A phenylalanine on a loop of the target, an outer membrane lipoprotein-sorting protein from the Bacteroidota/Chlorobiota group, sits among nonpolar side chains of an 85-residue minibinder. All structures and binding outcomes described here come from computation, not experiment.

Target: MINTFKKYIVFVLIIFSANVIAQDIDPIIVLDSAQNKLKNVKSYTADAEIDVDVDFLKMKPRQAKISYIYPNKLDIDTKGFAMIPKYGFRPFMKTINSLDNRAVFTGMEEINGHNCYILTLLPREDSKVVMLKLWIRTEDYLIQRSETFTRHSGSFLIDSFYEDKILPSKMIFQFETKGINMPWKLIGNTIEVDKSKLNDEELKSGTVTIKFTNYSIVYD

Starting binder: FDFFEFVMPKDKSDEELKKAFEKAIDILEEVYKDSKDEKKKETVKNLRKNIDTPEAYEEIFDALQEASEEDSPLLQILLYAILSQ

Predicted complex (target, then binder):
């Protein structure tokens, strides 16, 4: 009777531990799998709409034509200046690999219906980045979310949305930051801004949304 | 590790680029005026030296991009807004 109850508890713990063992994940393998998936993109072209929505700036969306060739050749054709995320337009980024030797598996999370591994990357003590978190989809190793915490400049979060491709249909960058010793008087005299927001003491927040359409993707 | 990069337009004349770069350099000079980092101040001087040389505009643009890679995306956004005038 007691042995039967202990066997049931052990069996339940083994079943629960099998779920935990299935989640006992080597972060190096997960990170490498995500990056290797993106290495298969030989080239792509796409249209992009870039919408910068910062609480003190009045900016119009930009239209761009994107041409990428592995591993790092990127040509962007815009009218006027544009600001784009470094992450996401180049599917393969060596920069993330430079942090992989300090990666830790820190849990699981469902984001927008996708189960994700959570990897925490801890840069060296002298880095300006304190911590990088990656949410990598368990089914296909696509990066669903990233979050970067900096020592002095605030944090930013990137959400990626995929349809039927391994490249995103939309990326949303969210950030909060503040300036230190920014020349707010000169800035306010130079650009059209909400002058009530021009100070070092308020957190500034914003969102950059990029929508990708008309993909043409060449795989290896 | 930084958020953004700037994209130089293909539809702007050298004179339009010069005006945009002059405004961005003015902001950057003011940001750096009290800096202990003499390399940052030297960067501003080199940018101004090259402003009348259209062949150097790609180099100026790259240097503005590198300077905007401080720990704050705010400087990147402000330089972008100024360049986009």

That residue is the target's Phe81. Nearby, a binder strand pairs with the target's backbone at Ala82 and Ile84, while the binder's fourth helix lies against a largely hydrophobic surface. Each mutant alters the binder and is compared with the incumbent, the best design so far.

F21N replaces a phenylalanine in the first helix that rests against target Phe81. Predicted binding is weaker. Asparagine makes no lasting contact with the target, and a small polar amide is probably a poor substitute for a ring beside this aromatic residue.

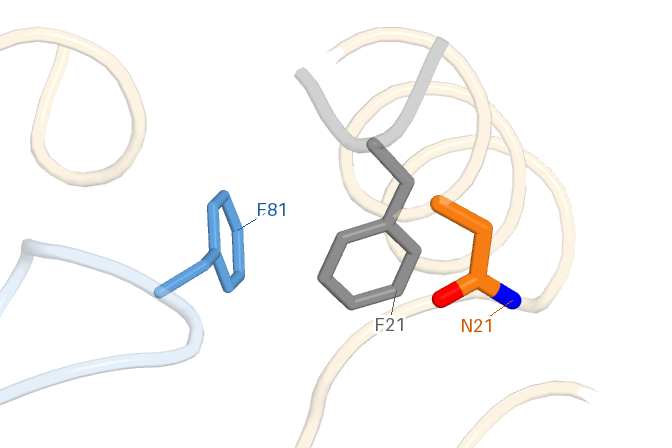
F21N near target Phe81, with the old side chain gray, the new one orange and target residues blue. Throughout, dashed lines are the polar contacts of just the one model drawn; the text follows the consensus of the predictions, so the two can differ.

F61L changes another neighbor of target Phe81, this one in the third helix. The result is a predicted gain, and the mutant becomes the incumbent. Leucine keeps the contact, so a smaller, still hydrophobic side chain may simply fit better here.

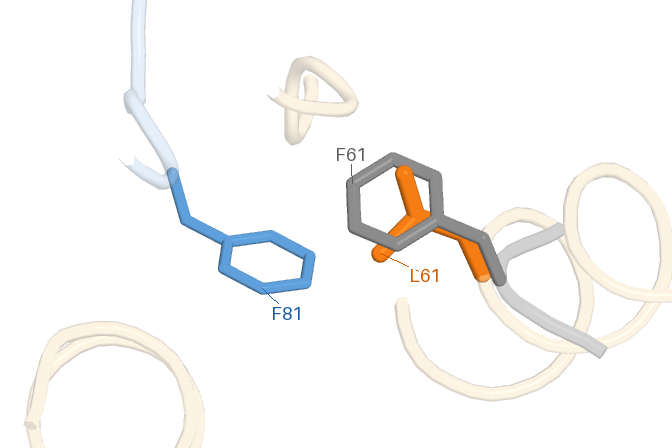
F61L beside target Phe81.

K12M alters a loop lysine that only grazes target Gly80. It is predicted to boost binding and joins F61L in the incumbent. Methionine reaches target Phe81, and its flexible, uncharged chain likely adds to the nonpolar cover around that ring.

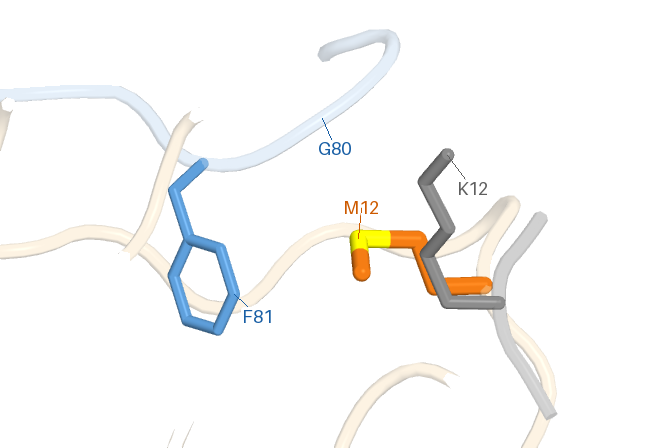
K12M with target Gly80 and Phe81.

E5F replaces a strand glutamate that pairs with the backbone of target Ile84 and, in the incumbent, forms a salt bridge with target Arg90. The calculation disfavors it. Phenylalanine preserves the pairing and adds contacts with target Ile76 and Pro85, but these apparently cannot repay the lost charge pair.

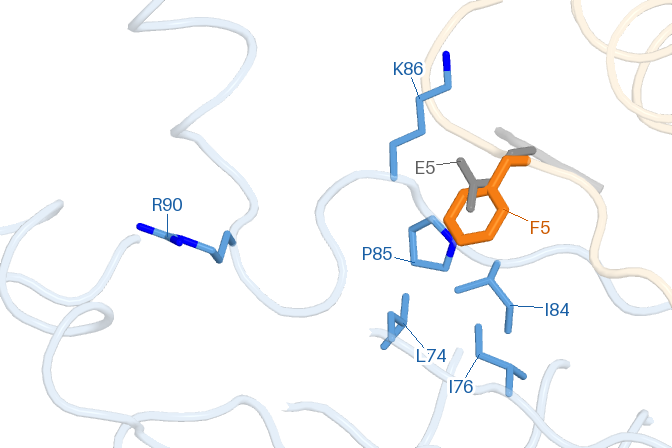
E5F among target Ile76, Ile84, Pro85, Lys86 and Arg90.

Y80E concerns a fourth-helix tyrosine lying against target Val52, Met59, Phe81, Ala82 and Met83. The mutant is predicted to bind worse. Glutamate finds a salt bridge with target Arg62 but loses Val52, Met59 and Phe81, suggesting that broad hydrophobic packing is worth more here.

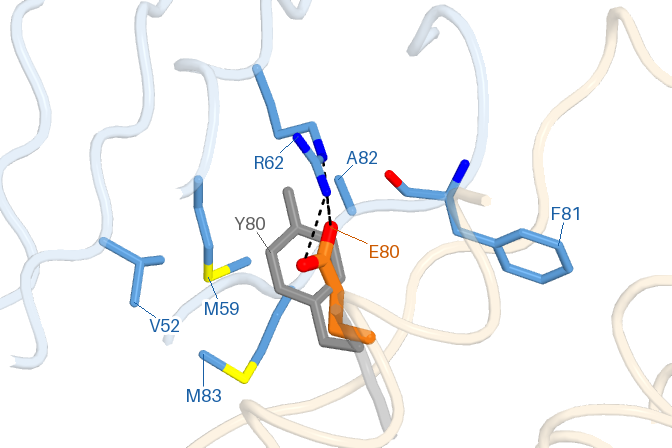
Y80E with target Val52, Met59, Arg62, Phe81 and Met83.

Q76V, in the same helix, swaps out a glutamine that just brushes target Met83. This brings a predicted loss. Valine is equally distant from the target, so the contacts offer no explanation, though its branched side chain is generally less comfortable in a helix.

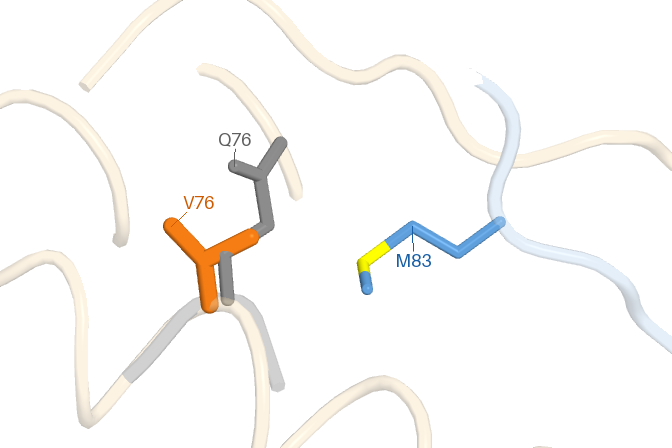
Q76V near target Met83.

S72V changes a loop serine in faint contact with target Thr177 and Lys178. Predicted binding weakens. Valine does meet target Ile180, which leaves the result unexplained by contacts; perhaps the loop prefers a small polar residue.

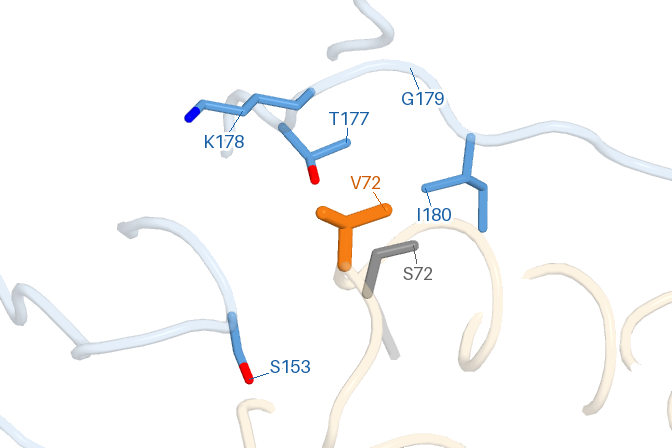
S72V near target Thr177, Lys178 and Ile180.

D11Y replaces a loop aspartate that touches target Lys79 and hydrogen bonds to the backbone of target Gly80. Predicted binding is about the same, and the incumbent stays. Tyrosine retains Lys79 and hydrogen bonds to target Asp77 instead, plausibly an even trade.

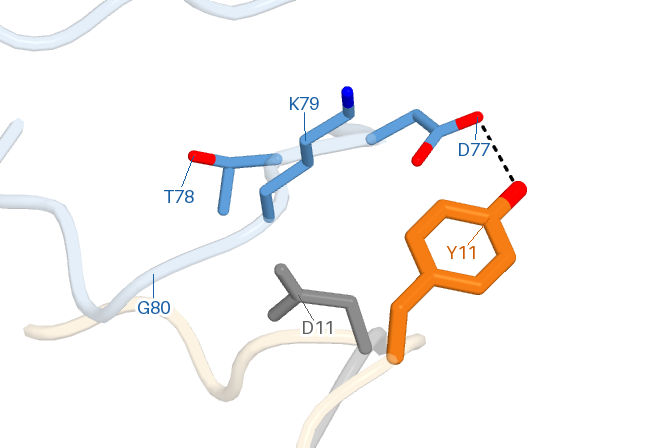
D11Y with target Asp77, Lys79 and Gly80.

F3L+S84F changes both ends of the binder. Binder Phe3 contacts target Phe156 and pairs with the backbone of target Lys86, while binder Ser84 hydrogen bonds to target Arg62. The pair is predicted to diminish binding. Leucine keeps its predecessor's contacts and adds target Phe173; the new phenylalanine lies against target Met59, Lys60 and Arg62 without the hydrogen bonding. That polar loss could matter, but neither substitution is tested alone.

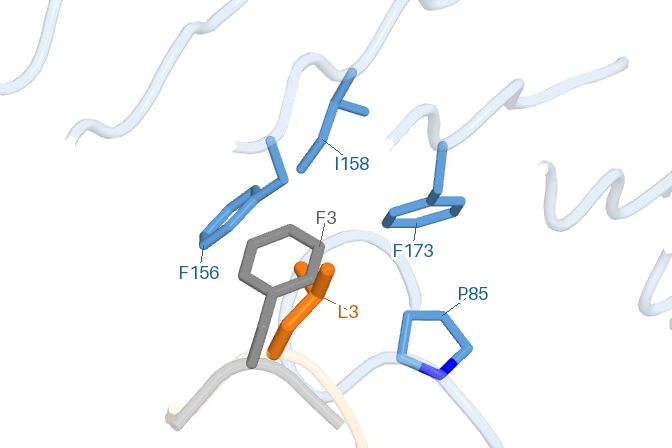
F3L with target Pro85, Phe156, Ile158 and Phe173.

L75F+Y80A enlarges a leucine that touches target Met182 and trims the tyrosine that reaches across to target Met59 and Phe81. The predicted loss is large. Phenylalanine adds target Ile180 and Asn181, whereas alanine holds only Ala82 and Met83. Removing the tyrosine ring is a likely contributor, given Y80E, although L75F may share the cost.

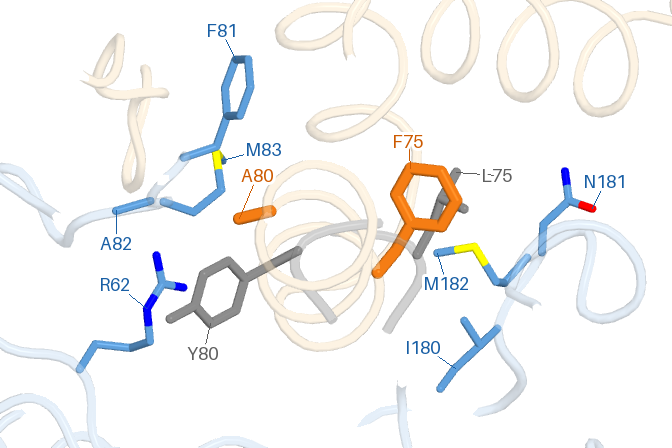
L75F+Y80A with target Phe81, Ala82, Met83, Ile180 and Met182.

D2N+F6I neutralizes an aspartate that forms a salt bridge with target Lys86 and replaces a strand phenylalanine resting on target Met83. The calculation favors this mutant, and both substitutions enter the incumbent. Neither new residue more than skims the target, so direct contacts do not explain the gain. Elsewhere, binder Met8 meets target Phe81 and binder Ser72 meets target Ile180, hinting at a shift in fit that cannot be assigned to either substitution.

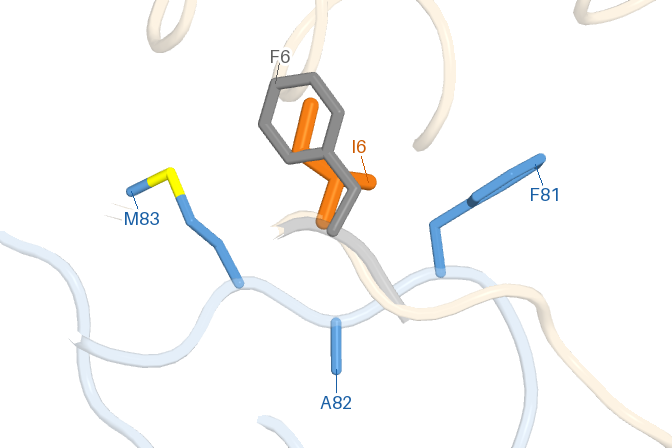
F6I near target Phe81, Ala82 and Met83.

F1M+L74F alters the binder's first residue, which spans target Tyr87, Lys128, Val129, Thr150 and Phe156, and a fourth-helix leucine against target Phe56, Thr177, Gly179 and Lys204. Together they are predicted to bind worse. The new phenylalanine adds target Ile180 and Trp184, but methionine keeps only Val129. Binder Phe3 also leaves target Phe173 and Phe175, so a loosened N-terminus is one possible cause.

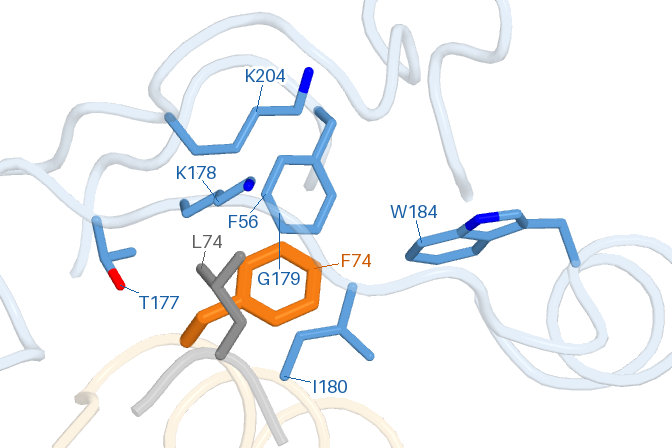
L74F among target Phe56, Thr177, Gly179, Ile180, Trp184 and Lys204.

F4I replaces a strand phenylalanine nestled among target Met83, Ile84, Phe173, Phe175 and Val208. The calculation disfavors the substitution. Isoleucine retains only Met83 and Phe173. It is hydrophobic and well suited to strands, but seems too short to fill this space.

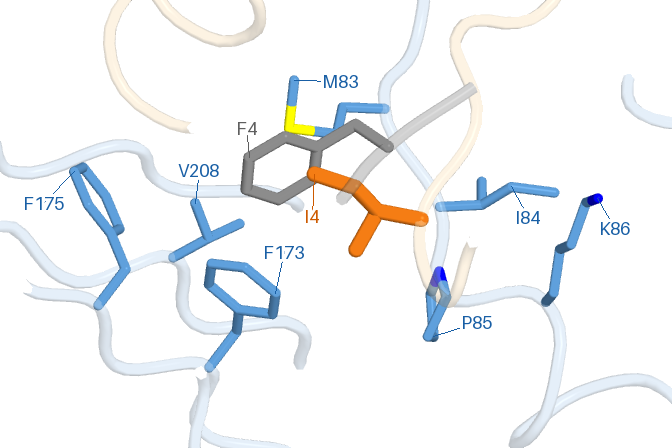
F4I among target Met83, Ile84, Phe173, Phe175 and Val208.

Y80V returns to the tyrosine, which now contacts target Met59, Phe81, Ala82 and Met83. Predicted binding is weaker. Like glutamate and alanine, valine misses Met59 and Phe81. Since it is nonpolar, the common problem is probably the loss of the ring's reach.

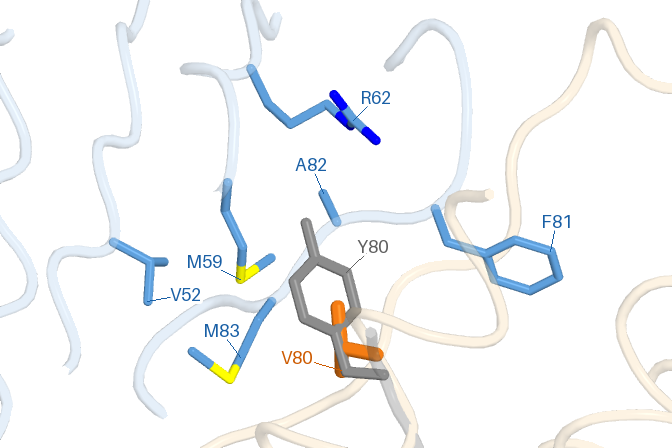
Y80V with target Met59, Phe81, Ala82 and Met83.

E69L+L74K removes a third-helix glutamate paired with target Lys86 and puts a charge in place of the leucine beside target Phe56, Thr177, Gly179 and Lys204. The outcome is a predicted loss. The new leucine has no stable target contact, and the lysine touches only target Phe56 and Met182. Either the broken salt bridge or the altered packing could be responsible.

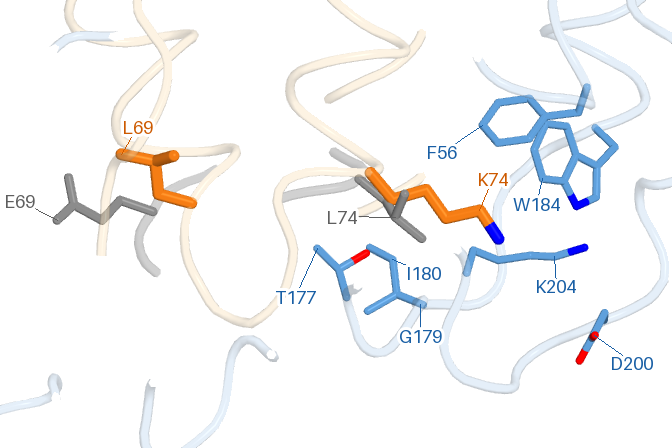
E69L+L74K with target Phe56, Thr177, Gly179 and Lys204.

I77L+I82E changes two fourth-helix isoleucines, the first against target Val54, Met83 and Phe175, the second against target Thr190 and Ile191. This combination is predicted to diminish binding. Leucine keeps the same partners, while glutamate exchanges nonpolar packing for a hydrogen bond to Thr190. That makes I82E the likelier cause, though it is not isolated.

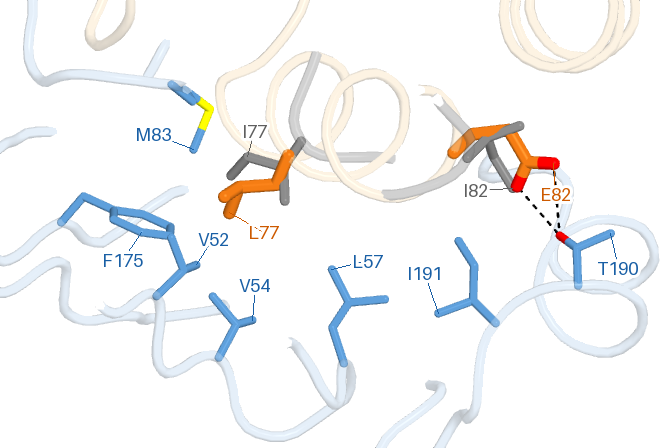
I77L+I82E with target Val54, Met83, Phe175, Thr190 and Ile191.

K10T replaces a loop lysine that forms a salt bridge with target Asp75. Predicted binding is essentially unchanged, so the incumbent keeps its lysine. Threonine hydrogen bonds to target Asp77 and the backbone of Thr78, which may offset the missing charge pair.

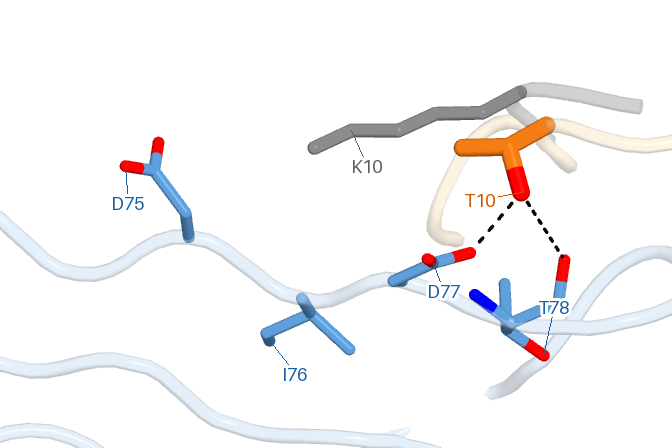
K10T with target Asp75, Asp77 and Thr78.

E5W revisits the strand glutamate that contacts target Ile84 and Arg90. The mutant is predicted to bind worse. Tryptophan maintains the backbone pairing and touches target Lys86, but gives up the Arg90 salt bridge just as phenylalanine does, reinforcing the inference that the charge is useful.

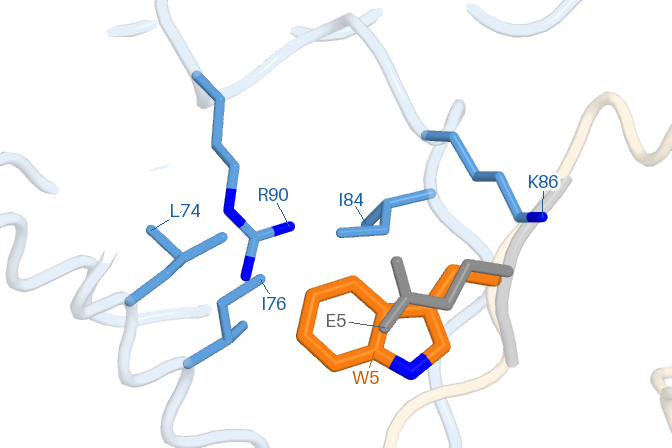
E5W with target Ile84, Lys86 and Arg90.

The best design overall is D2N+F6I+K12M+F61L. It is predicted to bind far better than the starting binder, and its interface is modelled with confidence.

Final binder: FNFFEIVMPKDMSDEELKKAFEKAIDILEEVYKDSKDEKKKETVKNLRKNIDTPEAYEEILDALQEASEEDSPLLQILLYAILSQ

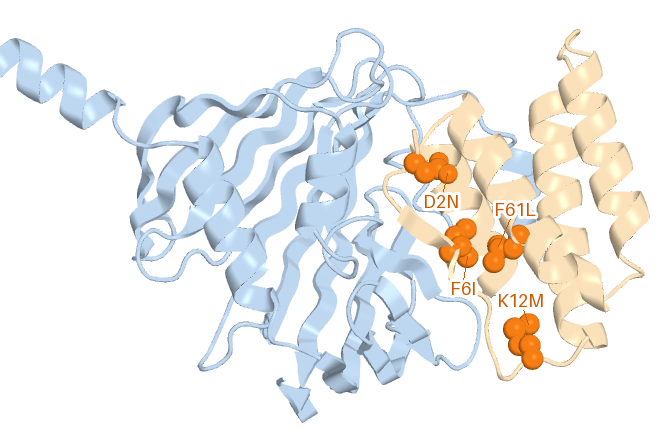
The final complex, with the target pale blue, the binder pale orange and side chains that differ from the start as orange spheres.

The predictions favor a binder that encloses target Phe81 in nonpolar side chains, with methionine at binder position 12, phenylalanine at 21 and leucine at 61. They also favor large rings where the interface calls for reach: binder Phe4 toward target Phe173, Phe175 and Val208, and binder Tyr80 across target Met59, Phe81 and Met83. The binder's strand stays paired with the target's backbone, and its Glu5 is preferred over aromatic replacements, probably for the salt bridge with target Arg90.

Paired substitutions give less certain support for keeping binder Phe1, Leu74 and Ile82 against their largely nonpolar patches, Glu69 beside target Lys86 and Ser84 beside target Arg62. Binder positions 10 and 11 tolerate alternative hydrogen-bonding residues. The calculations argue against shrinking the rings at binder positions 4 and 80, making position 21 polar, or placing valine at 72 or 76, and extra hydrophobic contact is not enough on its own to bring a predicted gain.